The target is the Vir protein from *Legionella*, possibly a single domain of it.

Target sequence: MYQETMSSSSSDIRKAERRIDLLFSKFAAFYGHVWRSQFKDEVFLKFAKKEWQEALSEFADSVLTKAILNCRDFYELPPTLPQLMQCCRQIKKQTTFHVVKEGYVPANKELVESCLQRCKEFLGR

Starting binder, a 66-residue minibinder: SDSLEDIVLALLRVVLQPGATEENVQDEARAEYMFEGGEDPDEPEVRYKIRRLAEIVMEVVREYLQ

The two are predicted to dock like this:
Amino acid sequence: MYQETMSSSSSDIRKAERRIDLLFSKFAAFYGHVWRSQFKDEVFLKFAKKEWQEALSEFADSVLTKAILNCRDFYELPPTLPQLMQCCRQIKKQTTFHVVKEGYVPANKELVESCLQRCKEFLGR
Amino acid sequence: SDSLEDIVLALLRVVLQPGATEENVQDEARAEYMFEGGEDPDEPEVRYKIRRLAEIVMEVVREYLQ
Repeated sequence: MYQETMSSSSSDIRKAERRIDLLFSKFAAFYGHVWRSQFKDEVFLKFAKKEWQEALSEFADSVLTKAILNCRDFYELPPTLPQLMQCCRQIKKQTTFHVVKEGYVPANKELVESCLQRCKEFLGR
Repeated sequence: SDSLEDIVLALLRVVLQPGATEENVQDEARAEYMFEGGEDPDEPEVRYKIRRLAEIVMEVVREYLQ
């Protein structure tokens, strides 16, 4: 791992690219030809990935993952980008309802710091 | 701004829910970590890291609640 990663901005861009690459790979696996036929042209595929990356950038990784799995589990056809975004918005609302970020964790900074320090030690950070 | 801190906060929300199971915590860790560093959560080494992060958070919470 050559990290250090270039800079936080560059690291964020590479993470977003990998995120979209993974999404496209999963949908290709889920939907087969129905998905892959939309992106046969490599130039268009690169353009499409960039557009999807930008549109989906507002969603946390966990929201996007759950949306992807919902598509796999409940929909025979791959979503359009607006459909996936709507799925993400619904999951974001559900996640907020079940896990209230500001209401459940925060009061205990000591607990958060202990968890963070131990995770950093494990990861070598 | 710190992605690891975001992961820890998400795991704590799940661990502190009434009735949370180890599986619930590991599922959330997998979802949060899926895109960390661009790693595929299905890779064996990444699966190990995800499991350990979930275990670490659960251990710290248990120690805290004693």

Every structure and every binding outcome described here was computed; nothing was measured at the bench.

**Step 1: L4F + L53R**

This pair was far inferior to the running best by the score, so the starting design stayed in place. Leu4 (helix 1) had lain against target Leu116, Cys119, Lys120 and Leu123, and Leu53 (helix 3) against target Cys119, Phe122 and Leu123. The model gave no trustworthy placement for the variant, so its new contacts can't be read. A charged Arg53 probably suited that largely greasy patch poorly, though Phe4 may have contributed.

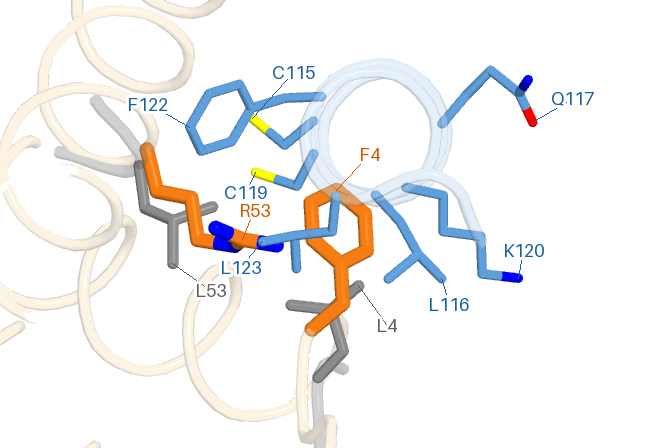
Close-up of L4F + L53R laid onto the earlier design's pose, with the old side chains gray, the new ones orange and target residues, including Leu116, Cys119, Phe122 and Leu123, blue. In every panel, a dashed line is a polar contact in that particular model; the text follows the consensus of the predictions, so the two can differ.

**Step 2: L9V + V60L**

By the score, the double substitution was inferior, and it was not carried forward. Leu9 (helix 1) had touched target Val112; the shorter Val9 only grazed it. On helix 3, Leu60 kept Val60's contacts with target Cys115 and Arg118 but lost the one with Ser114, while binder Glu63 lost its salt bridge with target Arg118. The lost contacts fit the result, but they don't say which substitution mattered more.

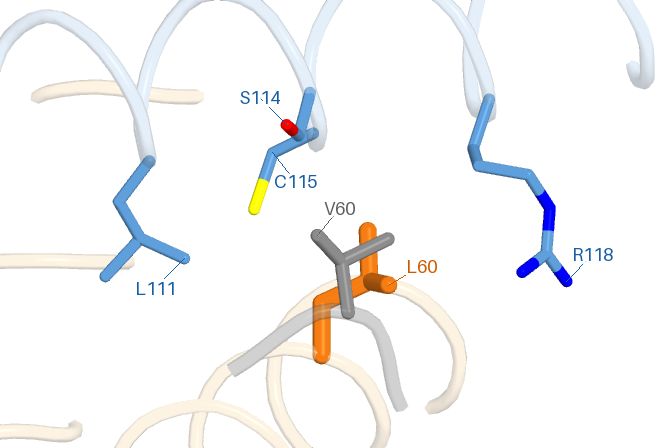
Close-up of V60L beside target Leu111, Ser114, Cys115 and Arg118.

**Step 3: E32K + M34F**

Far superior by the score, this pair became the new running best. Both positions are on helix 2. Glu32 had hydrogen-bonded to target Ser62, and Lys32 made no steady contact. Phe34 kept Met34's contacts with target Leu22, Lys26 and Thr65 and added Ile68 and Leu69. The larger aromatic ring plausibly helped by covering more hydrophobic surface, but the two substitutions were never separated. Gln17, Ala20 and Asn24 of the binder also came to rest on target Phe97.

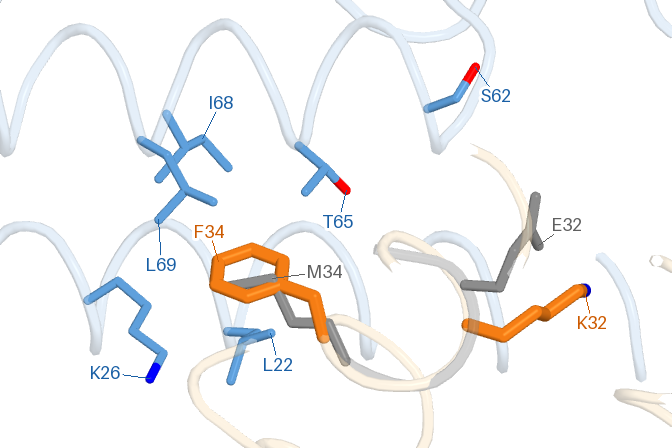
Close-up of M34F + E32K with target Leu22, Lys26, Ser62, Thr65, Ile68 and Leu69.

**Step 4: L16E + P41E**

The result was far inferior by the score, and the running best was kept. Leu16, at the end of helix 1, had lightly touched target Tyr104 and Leu111; Glu16 sat against target Pro106 instead. Pro41, in the loop after helix 2, had covered target Leu69, a contact Glu41 did not hold. The binder also shifted in its modelled pose, and Asp40 lost its salt bridge with target Arg72. Acidic side chains were probably a poor trade for nonpolar ones here.

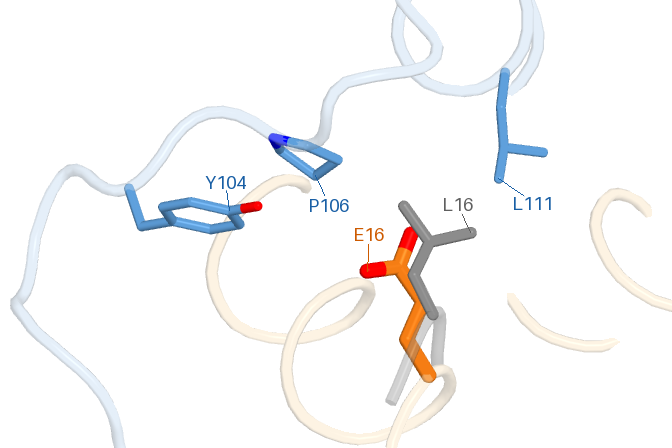
Close-up of L16E near target Tyr104, Pro106 and Leu111.

**Step 5: N24Q + V60S**

This combination was also far inferior by the score and was dropped. Asn24 (helix 2) had rested on target Phe97, and Gln24 lost that contact. At position 60, Ser gained a hydrogen bond to target Arg118 but gave up Val60's packing against target Ser114 and Cys115. The pose moved, and Asp27 lost its salt bridge with target Lys66. Ser60 was probably too small and polar to replace the lost hydrophobic cover.

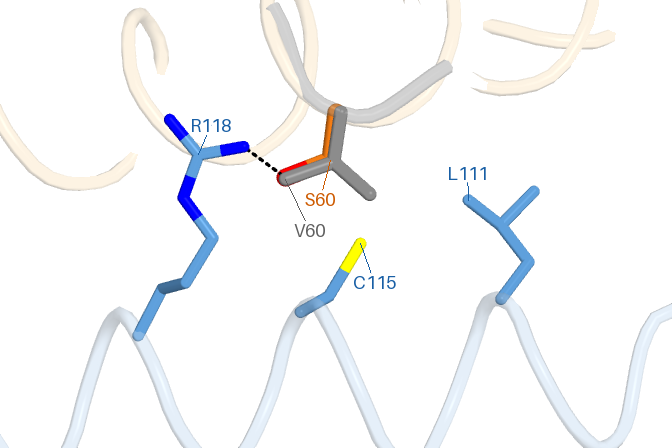
Close-up of V60S, the old binder laid onto the new pose, with target Leu111, Cys115 and Arg118.

**Step 6: A31R + Y48L + L53F**

Again the score came out far inferior, and the running best did not change. Ala31 (helix 2) had sat against target Asp61 and Ser62, Tyr48 (helix 3) against target Phe122, and Leu53 against target Cys119 and Phe122. No reliable pose emerged, so the new contacts are unknown. The much bulkier Arg31 may have had no room where Ala31 had fitted closely, but the other two substitutions could be equally to blame.

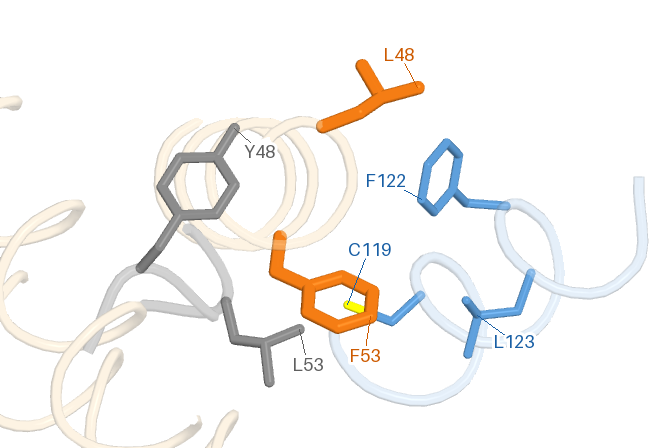
Close-up of L53F + Y48L around target Cys119, Phe122 and Leu123.

**Step 7: S3A + L9E + V60L**

The triple substitution was superior by the score and became the running best. Position 3 (helix 1) made no steady contact before or after. Glu9 only grazed target Val112, where Leu9 had packed. Leu60 lay against target Cys115 and Arg118, just as it had in step 2, and the Glu63 salt bridge with target Arg118 was lost again. Lys49 gained contact with target Leu123. These contacts don't clearly explain the gain, and no single substitution can be credited.

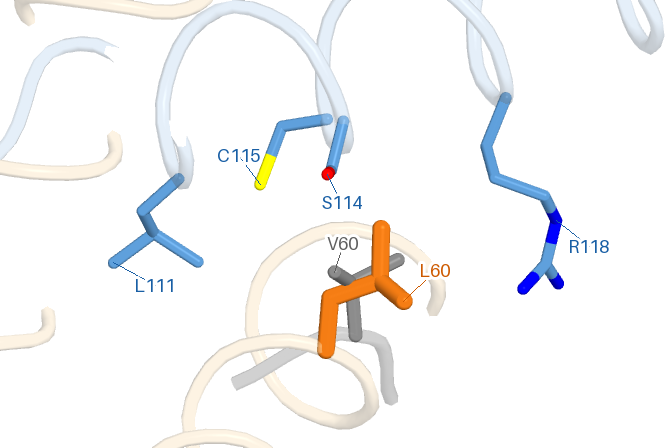
Close-up of V60L with target Leu111, Ser114, Cys115 and Arg118.

**Step 8: A31Q + L60R**

Measured against the new running best, this pair was far inferior by the score and was set aside. Gln31 lost Ala31's contacts with target Asp61 and Ser62. Arg60 actually touched more of the target than Leu60 had, reaching Leu111 and Ser114 and hydrogen-bonding to Ser114. It also brought a positive charge close to target Arg118, a likely penalty. The pose shifted, and Gln17 lost target Phe97 and Val100.

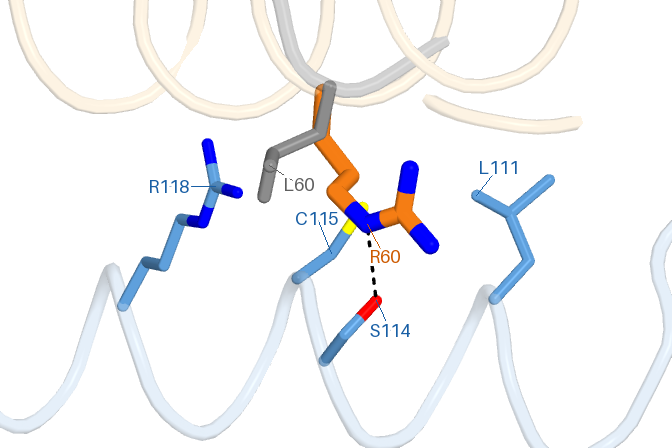
Close-up of L60R, the old binder laid onto the new pose, with target Leu111, Ser114, Cys115 and Arg118.

**Step 9: L12N + E28M**

The score placed this variant far inferior, leaving the running best untouched. Leu12, in the middle of helix 1, had packed against target Leu111, Val112 and Cys115; Asn12 kept only Val112. On helix 2, Met28 picked up target Val100, where Glu28 had made only slight contacts with Ser62 and Val99. A polar Asn probably fitted the hydrophobic surface at position 12 poorly.

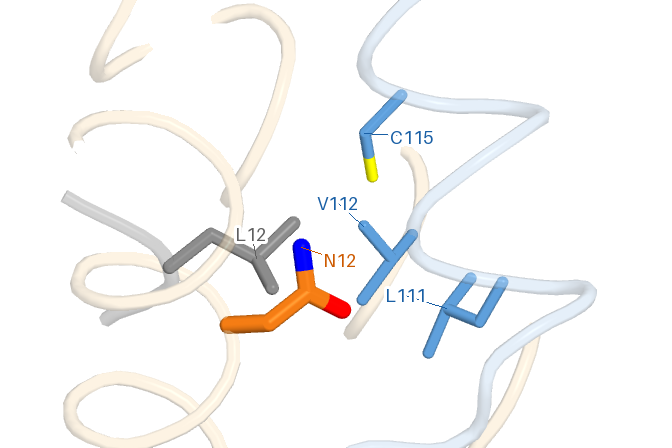
Close-up of L12N facing target Leu111, Val112 and Cys115.

**Step 10: D27E + A31D**

Far inferior by the score, the pair was not carried forward. Both positions are on helix 2. Asp27 had formed a salt bridge with target Lys66, yet Glu27, with the same charge and a longer side chain, made no steady contact. Asp31 lost Ala31's packing on target Asp61 and Ser62. An acid introduced near target Asp61 was probably unwelcome. The pose also shifted, costing Gln17 its contacts with target Phe97 and Val100.

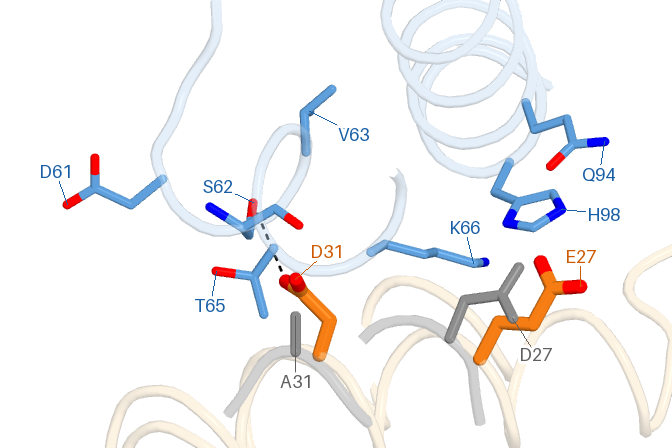
Close-up of A31D + D27E with target residues including Asp61, Ser62, Thr65 and Lys66.

**Step 11: P18W + I56W**

This double Trp variant was far inferior by the score, and the running best stood. Position 18, in the loop after helix 1, only brushed target Phe97 with either residue. Ile56 (helix 3) had packed against target Arg118, Cys119 and Phe122; Trp56 lost Cys119. The pose moved, and Leu4 lost target Leu116, Cys119 and Lys120. Trp56 was perhaps too large for the space Ile56 had filled.

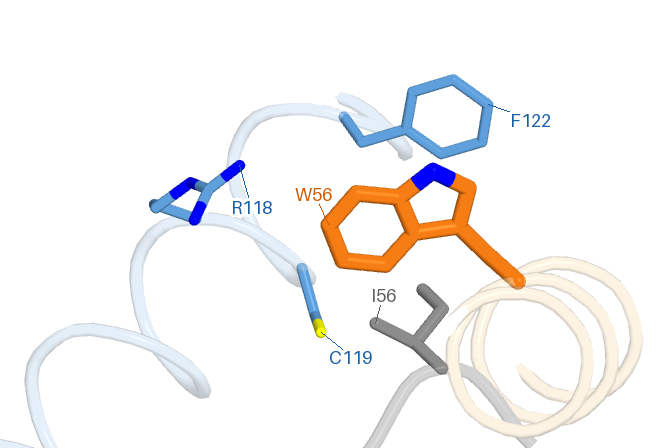
Close-up of I56W beside target Arg118, Cys119 and Phe122.

**Step 12: Q17F + Y48M + L60Q**

Here the score was inferior, though not by the wide margin of the previous step, and the running best was retained. Phe17, in the loop after helix 1, kept target Phe97 and Val100 and added His98 and Val99. Met48 still met target Phe122. Gln60 kept target Cys115 and Arg118 and gained a hydrogen bond to Ser114. On contacts alone this looks like an improvement, so they don't explain the loss.

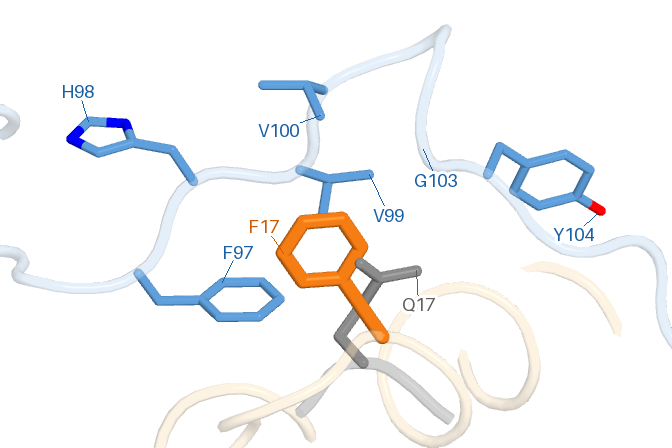
Close-up of Q17F among target Phe97, His98, Val99, Val100, Gly103 and Tyr104.

**Step 13: R13S + P41I**

Together these substitutions were far inferior by the score and were discarded. Arg13 (helix 1) had packed against target Tyr104, and Pro41 against target Leu69. The variant had no dependable pose, so neither new side chain can be assigned contacts. Ser13 is probably too short to replace Arg13's packing, but Ile41 was not tested separately.

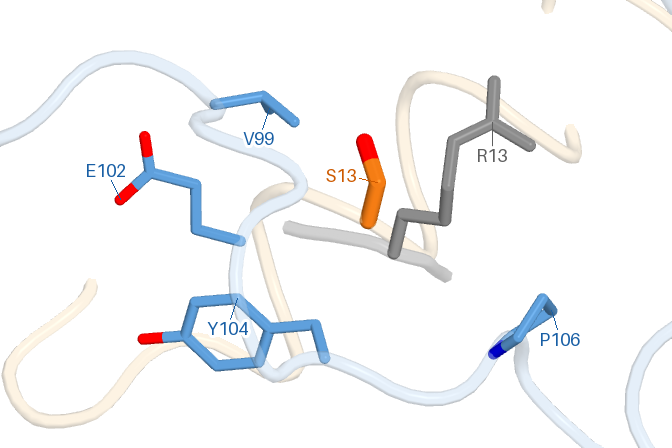
Close-up of R13S near target Val99, Glu102, Tyr104 and Pro106.

**Step 14: V8Y + E9D + P18L**

The outcome was far inferior by the score, with no change to the running best. Val8 (helix 1) had nestled against target Cys115, Leu116 and Cys119, while Glu9 and Pro18 had made only glancing contacts. The model could not place this variant reliably. Tyr8 is much bulkier than Val8 and may not have fitted, though that remains a guess with three substitutions made at once.

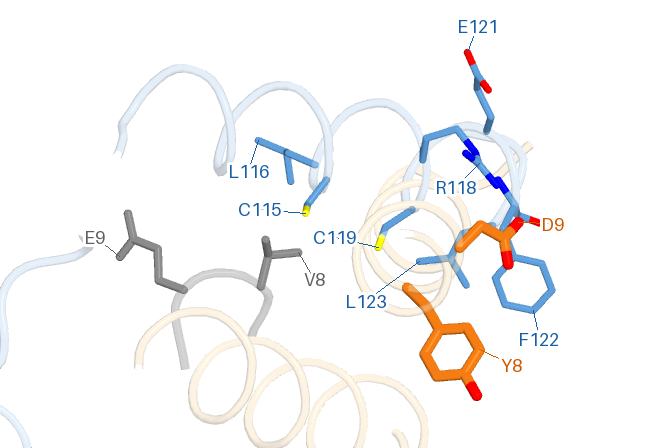
Close-up of V8Y + E9D laid onto the earlier design's pose, with target residues including Cys115, Leu116 and Cys119.

**Step 15: D42E + L53N**

By the score this pair was far inferior, and it went no further. Asp42, in the loop before helix 3, had formed a salt bridge with target Arg72; Glu42 kept only slight contact there. Asn53 reached target Leu123 but lost Leu53's contacts with Cys119 and Phe122, and Lys49 also lost Phe122. Polar Asn53 was probably a weak substitute for Leu in this hydrophobic area.

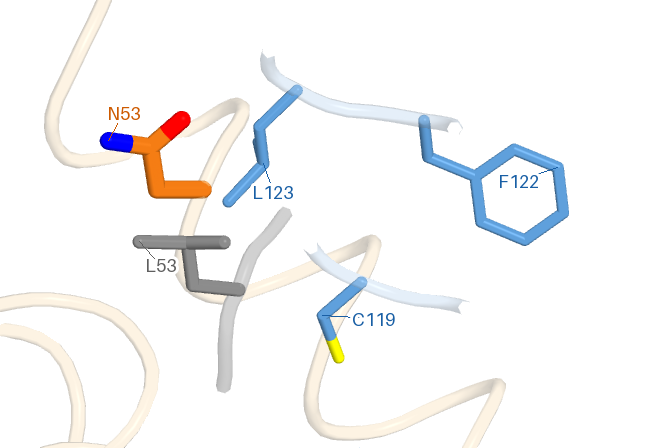
Close-up of L53N with target Cys119, Phe122 and Leu123.

**Step 16: L12V + G37V**

This pair was superior by the score and became the running best. Val12 kept all of Leu12's contacts with target Leu111, Val112 and Cys115. Position 37, near the end of helix 2, made no steady contact with either residue. Elsewhere, Asp6 gained a salt bridge with target Arg18, and Lys32 gained one with target Asp61. These added charge pairs may have helped, but the cause isn't settled.

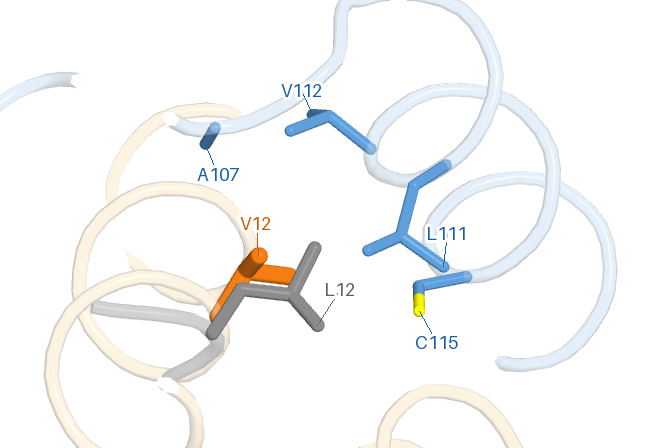
Close-up of L12V with target Ala107, Leu111, Val112 and Cys115.

**Step 17: L4K + E5D + K49R**

The triple substitution was inferior by the score, so the running best remained. Lys4 barely met target Leu123, losing Leu4's contacts with Leu116, Cys119 and Lys120. Asp5 still packed on target Leu116 and gained a salt bridge with Arg125, while Arg49 kept Lys49's contact with Leu123. The Asp6 salt bridge with target Arg18 disappeared. A charged Lys4 was probably a poor replacement for Leu on this surface.

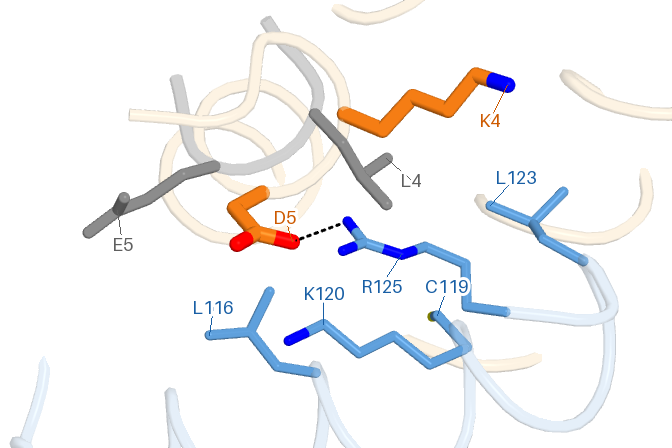
Close-up of L4K + E5D with target Leu116, Cys119, Lys120, Leu123 and Arg125.

**Step 18: A3S + F34M**

Far inferior by the score, this variant was rejected. Position 3 again touched nothing steadily. Met34 kept target Lys26, Thr65, Ile68 and Leu69 but lost Leu22, and Asp6 lost its salt bridge with target Arg18. Losing the aromatic ring at position 34 is a plausible cause, in line with step 3, although A3S was changed alongside it.

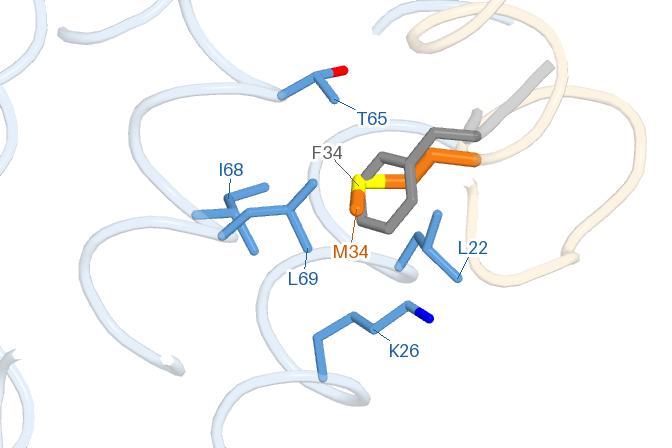
Close-up of F34M with target Leu22, Lys26, Thr65, Ile68 and Leu69.

The overall best was therefore the design from step 16, predicted to be far superior to the start. It carried S3A, L9E, L12V, E32K, M34F, G37V and V60L.

Final sequence: SDALEDIVEALVRVVLQPGATEENVQDEARAKYFFEVGEDPDEPEVRYKIRRLAEIVMELVREYLQ

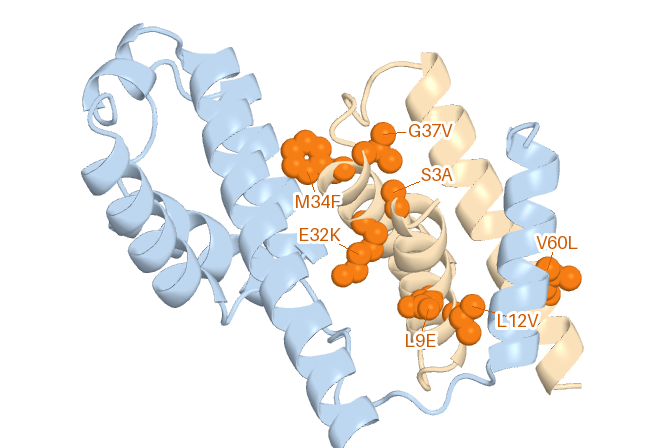
The whole final complex, with the target pale blue, the binder pale orange and the side chains that differ from the start shown as orange spheres.

**What this target wants from a binder**

The predictions favor a hydrophobic face on helices 1 and 3, set against target Leu111, Cys115, Leu116, Cys119, Phe122 and Leu123. Leu4, Val8, Val12, Leu53, Ile56 and Leu60 carried much of it. Polar or charged replacements at 4, 12, 53 and 60 all appeared in losing variants, as did bulkier aromatics at 4, 8, 53 and 56. Leu60 itself appeared in one loss and one gain, so its own value is unsettled.

On helix 2, Phe34 is the best-supported choice: the design rose when it arrived and fell when Met returned, though another substitution came along each time. Position 31 seems to want a small residue, since Arg, Gln and Asp all lost there in combinations.

Charge placement also seems to matter. Acids at 27 and 42 faced target Lys66 and Arg72, and both Asp-to-Glu swaps lost their salt bridges, so length may count as well as charge. Lys32 eventually paired with target Asp61. A positive charge at position 60, near target Arg118, is best avoided.

Position 9, at the edge, accepted Glu in a superior design. Pro41 is worth keeping, as Glu and Ile both appeared in far inferior variants. Because every step combined substitutions, these are leanings to test one at a time, not rules.